Student: The target is formate dehydrogenase from Methylobacterium, possibly just one domain of it: MSEPPADAETFLAATDTIAALRSDLSPLEAGLLAGLSLKLAADTRSFARVFALEHALVLRALEILVDLGLLATTARNARTQRCHYEATEEGQMLLRALRSEAAREHSRNS

The starting nanobody, numbered sequentially along its chain, is: QVQLVESGGGLVRTGGSLRLSCAASGSTSSIFSTKWYRQAPGLQREWIATIYFNGLTKYASSVEGRFTGSRENEETVYLYLNNLEPEDTAVYYCEVQTFGGPRSYWGQGTQVTVSS

Predicted structure:
């Protein structure tokens, strides 16, 4: 349905960079972090809708990121199970490293 | 578990073209991305292209405009190599990553040799 190529390309590139920086993360887990960094989604239902994923898969990925100390939940809607989340201090450090690594890669390749 | 086979490499003259394929088998319904790398003797492995599950592609600046990746189906990705130069001589590898796991799967590589 939605298909603005620039947003998708930027999201997928950020997802790949996070996964390279933290090889213990799945692409889905890295994607949650990338989506937050790019302000594409900050809750599980919005992320699931934008990327056409089952909500249960997104919830599991969020739980893993919370257990790893990279995200924290800020609110939960009991009816829909929607969880809102934000980056922890450690998560923000990872996202800063993402931006630095992307800048270095472009400098080396250009 | 995913198993990968690259093919399509060979010897070609400068300016020539080749089509590489990366064929996956096993549990392929969960593939997130297929990436292409190349490695010339004595050099570090170089990322050159990524083909995502939705068909979106991106390229290293060294090959952009000359190489084109496409996803044929859930199992097979192609990389079209055009306007080949001797500097493109390398073993070309594909890497697959699935949605649910951090583990990457790699193929054995296929040799591309470009003669002047």
């Amino acid at each position: 349905m939605s298909e603005p190529p620039a947003d998708a390309e930027t999201f997928l590139a950020a997802t790949d960079t996070i996964a390279a920086l933290r090889s213990d993360l799945s692409p889905l887990e890295a994607g949650l972090l990338a989506g937050l960094s790019l302000k594409l989604a900050a809750d599980t239902r919005s992320f699931a809708r934008v990327f056409a994923l089952e909500h249960a898969l997104v919830l599991r990925a969020l739980e893993i990121l919370v257990d790893l100390g990279l995200l924290a939940t800020t609110a939960r809607n009991a009816r829909t199970q929607r969880c809102h989340y934000e980056a922890t201090e450690e998560g923000q450090m990872l996202l800063r490293a993402l931006r630095s690594e992307a800048a270095r890669e472009h400098s080396r390749n250009s | 578990q995913v198993q990968l086979v690259e093919s399509g490499g060979g010897l070609v003259r400068t300016g020539g073209s080749l089509r590489l394929s990366c064929a996956a088998s096993g549990s392929t319904s969960s593939i997130f991305s297929t990436k292409w790398y190349r490695q010339a003797p004595g050099l570090q492995r170089e990322w050159i292209a990524t083909i995502y599950f939705n068909g979106l592609t991106k390229y290293a600046s060294s090959v952009e405009g000359r190489f084109t990746g496409s996803r044929e189906n859930e199992e097979t990705v192609y990389l079209y190599l055009n306007n080949l130069e001797p500097e493109d001589t390398a073993v070309y590898y594909c890497e697959v990553q699935t949605f649910g796991g951090p583990r990457s799967y790699w193929g054995q590589g296929t040799q591309v040799t470009v003669s002047s």

Tutor: All structures and outcomes here come from computational prediction, not from measurement.

Student: Is a variant with F32E, Y52H, L56D and T98Y worth synthesizing for tighter binding?

Tutor: No, it is predicted to bind far worse, and has no reliable pose. In the starting binder, F32 in CDR1 rests on target L12, T15 and P27. In CDR2, Y52 lies against target L12 and D16 and hydrogen-bonds to D16, while L56 covers A8, E9 and L12. T98 in CDR3 only grazes target P27. Adding acids near a leucine and two target carboxylates is plausibly costly, but no single mutation can be blamed. The start remains our reference, the best design so far.

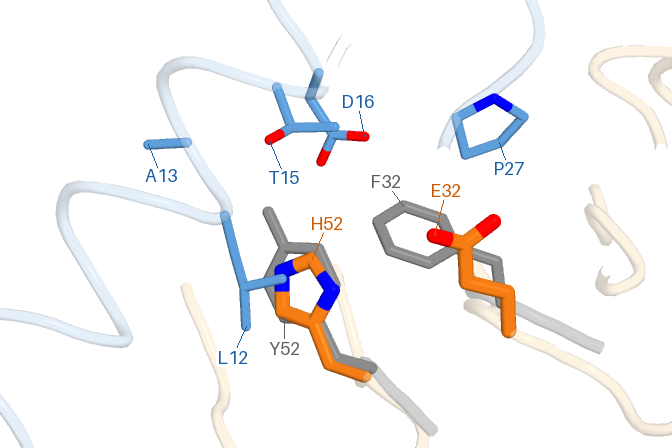
F32E and Y52H near target L12, T15, D16 and P27, with the variant overlaid on the earlier pose, old side chains gray, new ones orange and target residues blue. In every panel, a dashed line is a polar contact in that particular model; the text follows the consensus of the predictions, so the two can differ.

Student: Does F99Y weaken or strengthen binding?

Tutor: Neither; predicted binding is steady. F99, in CDR3, brushes target S26, P27 and L28. Tyrosine makes a backbone hydrogen bond with S26 and leans on target L53, but these bring no clear gain, so F99 stays.

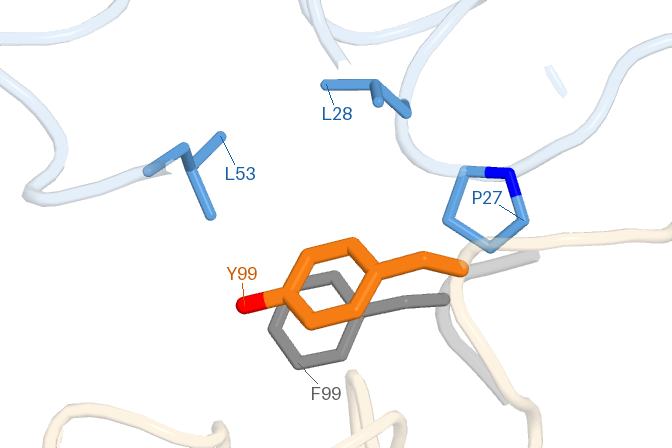
F99Y beside target P27, L28 and L53.

Student: Does K35N compromise binding relative to the reference?

Tutor: Yes, the prediction is worse. K35 in CDR1 forms a salt bridge with target D16, and with asparagine the binder has no dependable placement. A shorter, neutral side chain probably cannot replace that charge pairing.

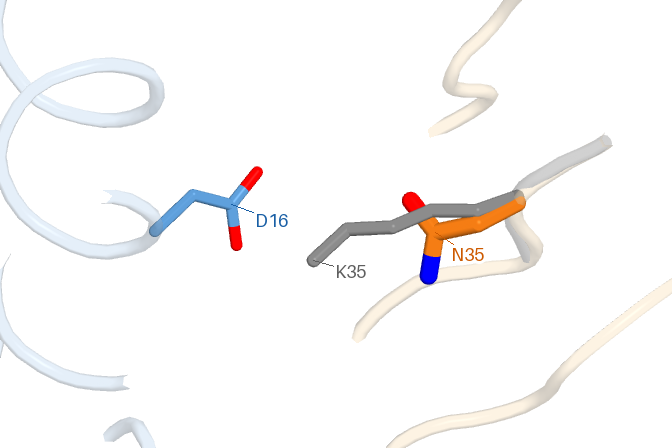
K35N near target D16, with the variant overlaid on the earlier pose.

Student: Does K35Y improve binding?

Tutor: No, predicted binding declines, and the pose is again uncertain. Tyrosine has more reach than asparagine but no positive charge either. Together, the two variants suggest that this reference relies on its lysine pairing with target D16, so we keep K35.

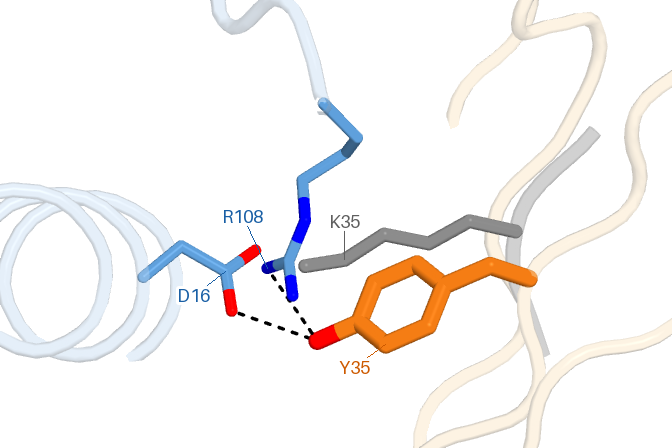
K35Y with target D16 and R108.

Student: Is Y52T worth making?

Tutor: No, it is predicted to bind worse. The binder's Y52 both packs against target L12 and D16 and hydrogen-bonds to D16, whereas the threonine variant finds no convincing pose. Threonine keeps a hydroxyl, but I infer that it is too short to do either job.

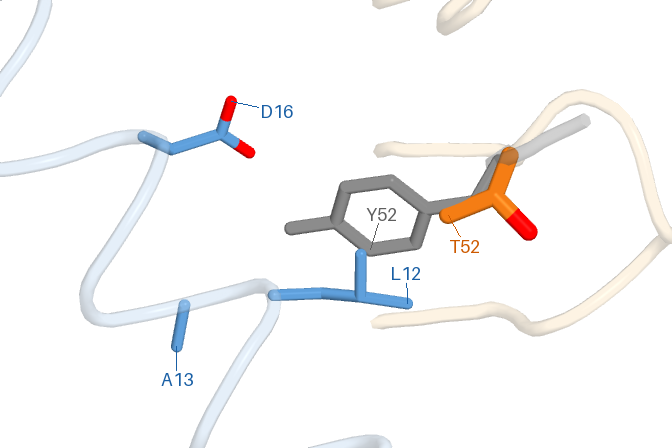
Y52T near target L12, A13 and D16, with the variant overlaid on the earlier pose.

Student: Which way does N54G move binding?

Tutor: Neither way, according to the prediction. N54 in CDR2 only skims target L12, and glycine makes no lasting contact. There seems to be little to lose by removing this side chain, and the reference is unchanged.

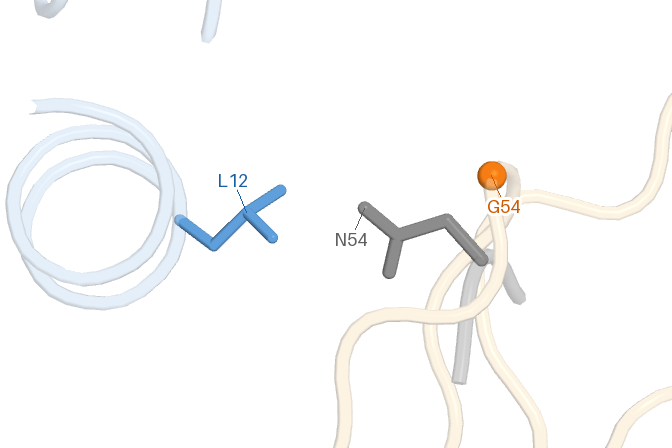
N54G beside target L12.

Student: Does L56A compromise binding?

Tutor: No, it is expected to match the reference. The binder's leucine covers target A8, E9 and L12, while alanine just reaches L12. The contacts don't explain why losing that packing costs so little. We keep the leucine.

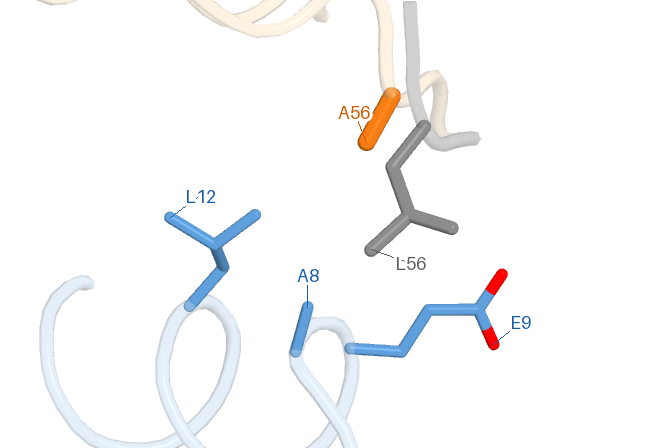
L56A with target A8, E9 and L12.

Student: Is N54M an improvement?

Tutor: No, computed binding is on a par. Methionine trades the asparagine's faint touch on target L12 for packing against target P5. That contact is probably too peripheral to matter, so N54 stays.

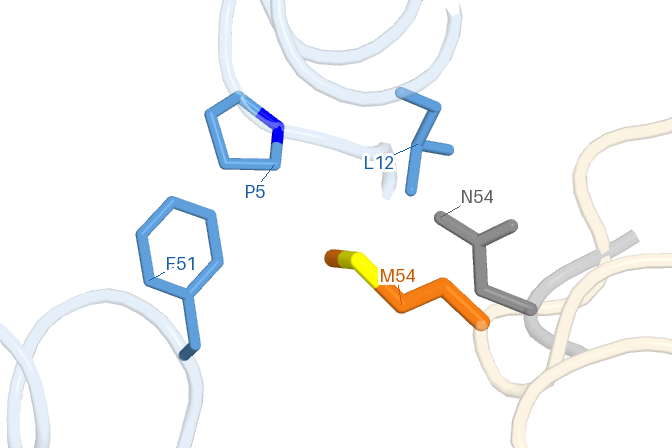
N54M with target P5, L12 and F51.

Student: Would P102Q be worth synthesizing?

Tutor: Probably not; predicted binding looks unchanged. P102 in CDR3 sits against target D24, and glutamine holds no steady contact. That suggests the proline's packing contributes little here, though there is no reason to replace it.

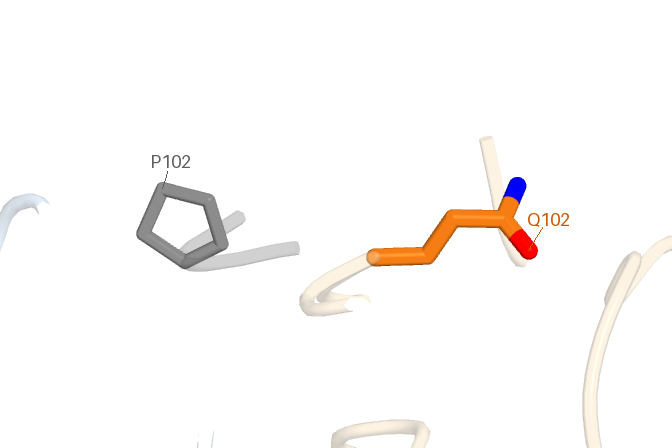
P102Q, with the old binder overlaid on the new pose and no target residue close enough to draw.

Student: Does L56F weaken or strengthen binding?

Tutor: It strengthens predicted binding, and becomes the reference. Leucine lies on target A8, E9 and L12, and phenylalanine on just E9 and L12. A broad ring may cover L12 and the nonpolar stem of E9 more effectively. Since alanine is tolerated, the position looks like an opportunity for extra packing more than an essential anchor.

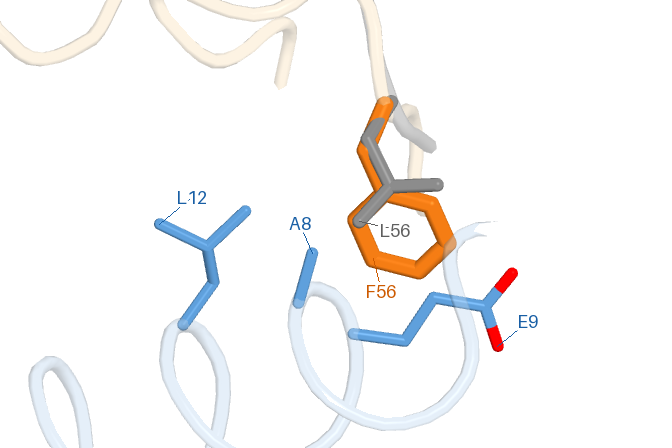
L56F against target A8, E9 and L12.

Student: Do F32Y, F56I, G101S and P102L together compromise binding?

Tutor: Yes, by a large margin in the prediction, and no trustworthy pose emerges. In the reference, F32 rests on target L12, T15 and P27, and F56 on E9 and L12. In CDR3, G101 grazes target S26 and P27, while P102 meets D24 and S26. Replacing both a glycine and a proline could reshape that loop, but this variant cannot separate the four effects. None is carried forward from it.

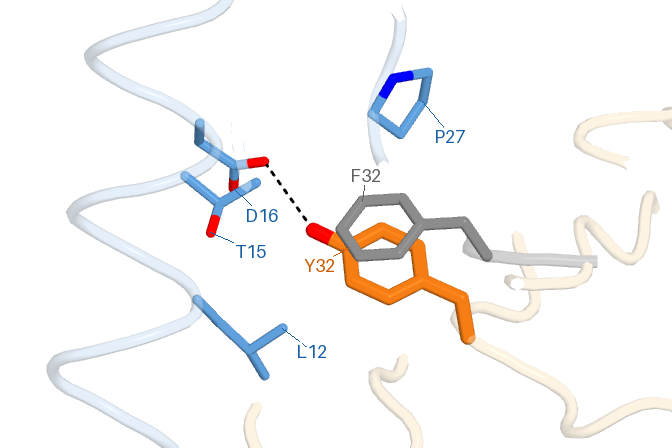
F32Y with target L12, T15, D16 and P27.

Student: Does N54D improve on the reference?

Tutor: No, modelled binding declines. The binder's N54 now lightly touches target A8 and L12, and aspartate leaves the pose unresolved. Glycine and methionine are tolerated in the starting design, so charge is a likelier problem than size. The nearby target helix already carries E9 and D16, which could repel another acid.

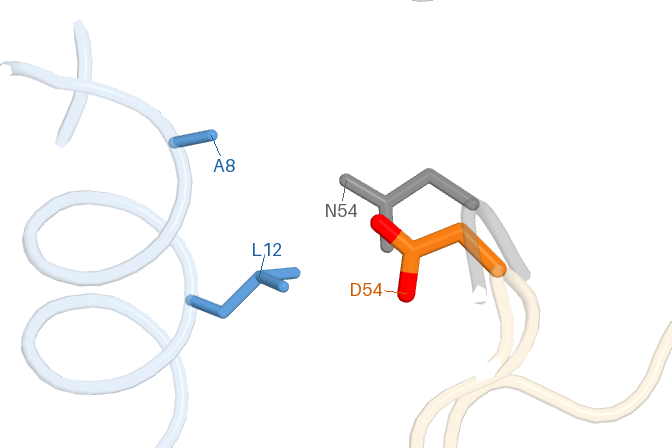
N54D near target A8 and L12.

Student: Is T98Y alone worth making?

Tutor: Probably not; the prediction hardly moves. Threonine and tyrosine both make only glancing contact with target P27, so the ring apparently finds nothing more to cover. T98 stays.

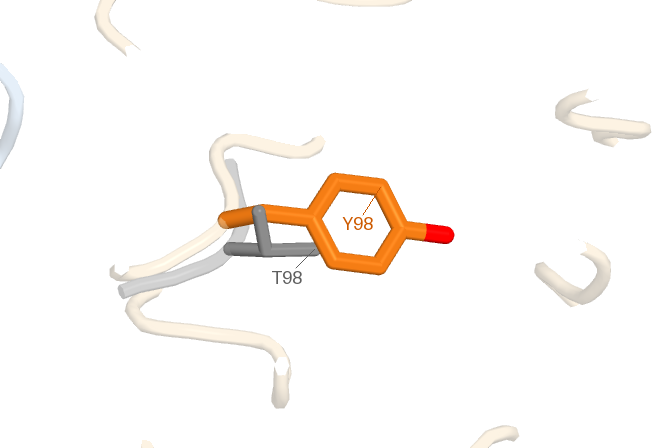
T98Y, with no target residue close enough to draw.

Student: What does F32Y do to binding by itself?

Tutor: It strengthens it, by the prediction, and gives us a new reference. The binder's ring keeps its place on target L12, T15 and P27, and the added hydroxyl hydrogen-bonds to D16. Meanwhile, the salt bridge from binder K35 to D16 disappears. I infer that tyrosine takes over as a partner for that aspartate, whereas the K35 variants remove the charge while position 32 has no hydroxyl to offer.

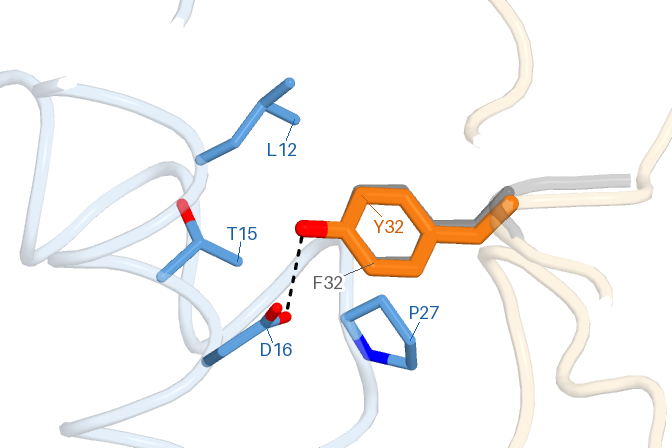
F32Y beside target L12, T15, D16 and P27.

Student: Does F99W compromise binding?

Tutor: No, it is a predicted improvement, and we carry it forward. In the reference, F99 packs against target L28 and makes backbone hydrogen bonds with S26 and L28. Tryptophan keeps all that and extends over target F11, P27, F51 and L53. The binder's F53 also gains contact with target L12. The larger double ring probably fills a hydrophobic pocket that phenylalanine, and presumably tyrosine, only partly occupies.

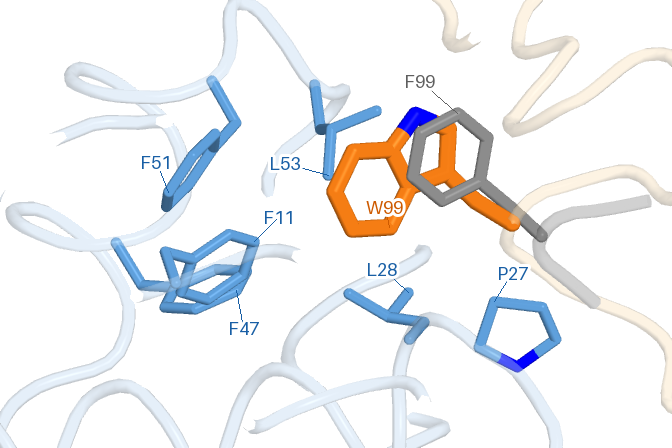
F99W among target F11, P27, L28, F47, F51 and L53.

Student: Has binding improved with K58H?

Tutor: No, it is computed to be about equal. Neither lysine nor histidine at this CDR2 position holds a contact with the target, which fits the lack of effect. We keep K58.

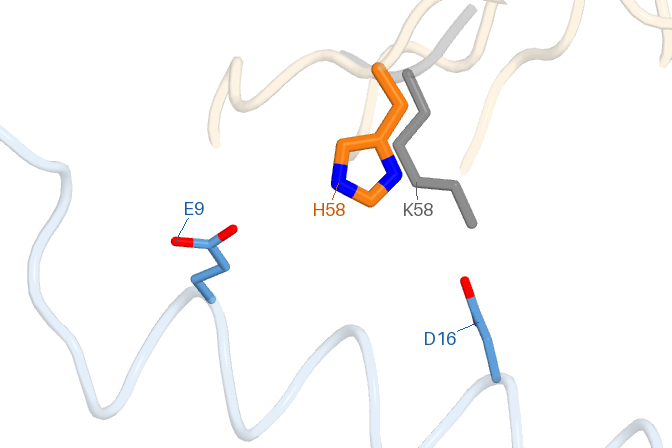
K58H with target E9 and D16.

Student: Is a variant combining N54S, F56I, T98F and G101S worth synthesizing?

Tutor: Yes, likely worth it: predicted binding is better, so this becomes the reference. Binder I56 covers target A8 as well as the E9 and L12 that phenylalanine meets. S54 grazes only target L12, where asparagine also brushes A8. F98 and S101 keep their predecessors' faint contacts, with target P27 and with S26 and P27 respectively. Elsewhere, binder S29 in CDR1 comes to rest on target L57. The added packing may help, but no one mutation earns the credit.

F32Y, F56I and G101S now all sit in an improved design. That casts suspicion on P102L in the earlier combination, though the backgrounds differ and P102Q is tolerated.

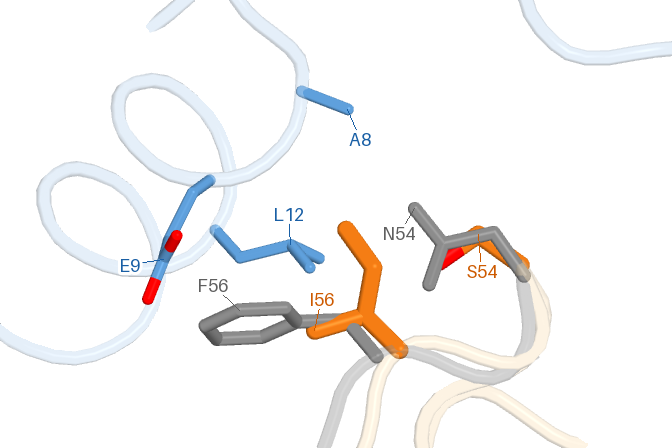
F56I and N54S beside target A8, E9 and L12.

Student: Does G100T weaken or strengthen binding?

Tutor: Neither; the prediction holds level. G100 in CDR3 skims target S26, and threonine packs against target L57. However, binder S29 loses its contact with L57, and W99 loses target F51. The gain and losses may cancel, so glycine stays.

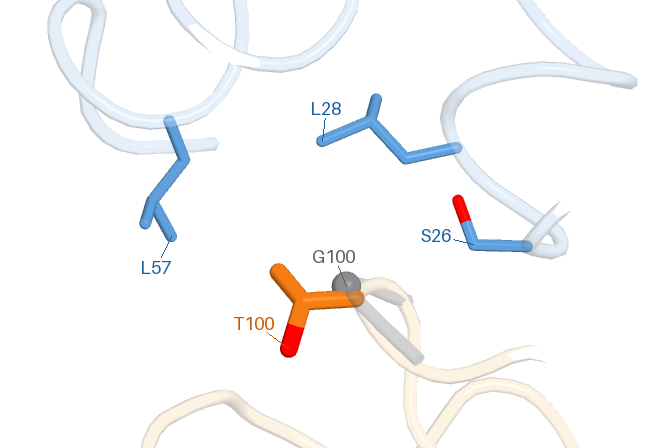
G100T with target S26, L28 and L57.

Student: Which design is best overall?

Tutor: The one carrying F32Y, N54S, L56I, T98F, F99W and G101S relative to the start. It is predicted to bind far better than the start, with a confidently modelled interface. Its sequence is: QVQLVESGGGLVRTGGSLRLSCAASGSTSSIYSTKWYRQAPGLQREWIATIYFSGITKYASSVEGRFTGSRENEETVYLYLNNLEPEDTAVYYCEVQFWGSPRSYWGQGTQVTVSS

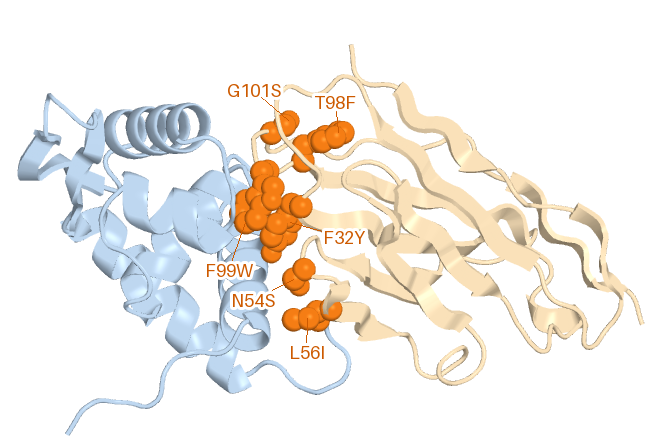
The final complex, with the target pale blue, the binder pale orange and side chains that differ from the start as orange spheres.

Student: What does this target want from a binder?

Tutor: The predictions favor hydrophobic cover for target L12, with polar partners for the nearby D16. Tyrosines at binder positions 32 and 52 supply both, packing with their rings and hydrogen-bonding with their hydroxyls. Binder F53 adds packing on target L12 and F51. At binder position 56, phenylalanine helps on its own, and isoleucine serves in the final combination.

They also favor tryptophan at binder position 99, filling the space among target F11, P27, L28, F51 and L53 while its backbone bonds to S26 and L28. Binder S29, Q97 and P102 line the edges, on target L57, P27 and the D24 to S26 loop respectively. Single mutations at binder positions 58, 98, 100 and 102 make little difference.

Avoid shrinking binder Y52, placing an acid at position 54, or removing K35 from a design that still uses its salt bridge to target D16. Be wary, too, of adding several acids opposite that helix, or of assuming that an extra peripheral contact will improve predicted binding.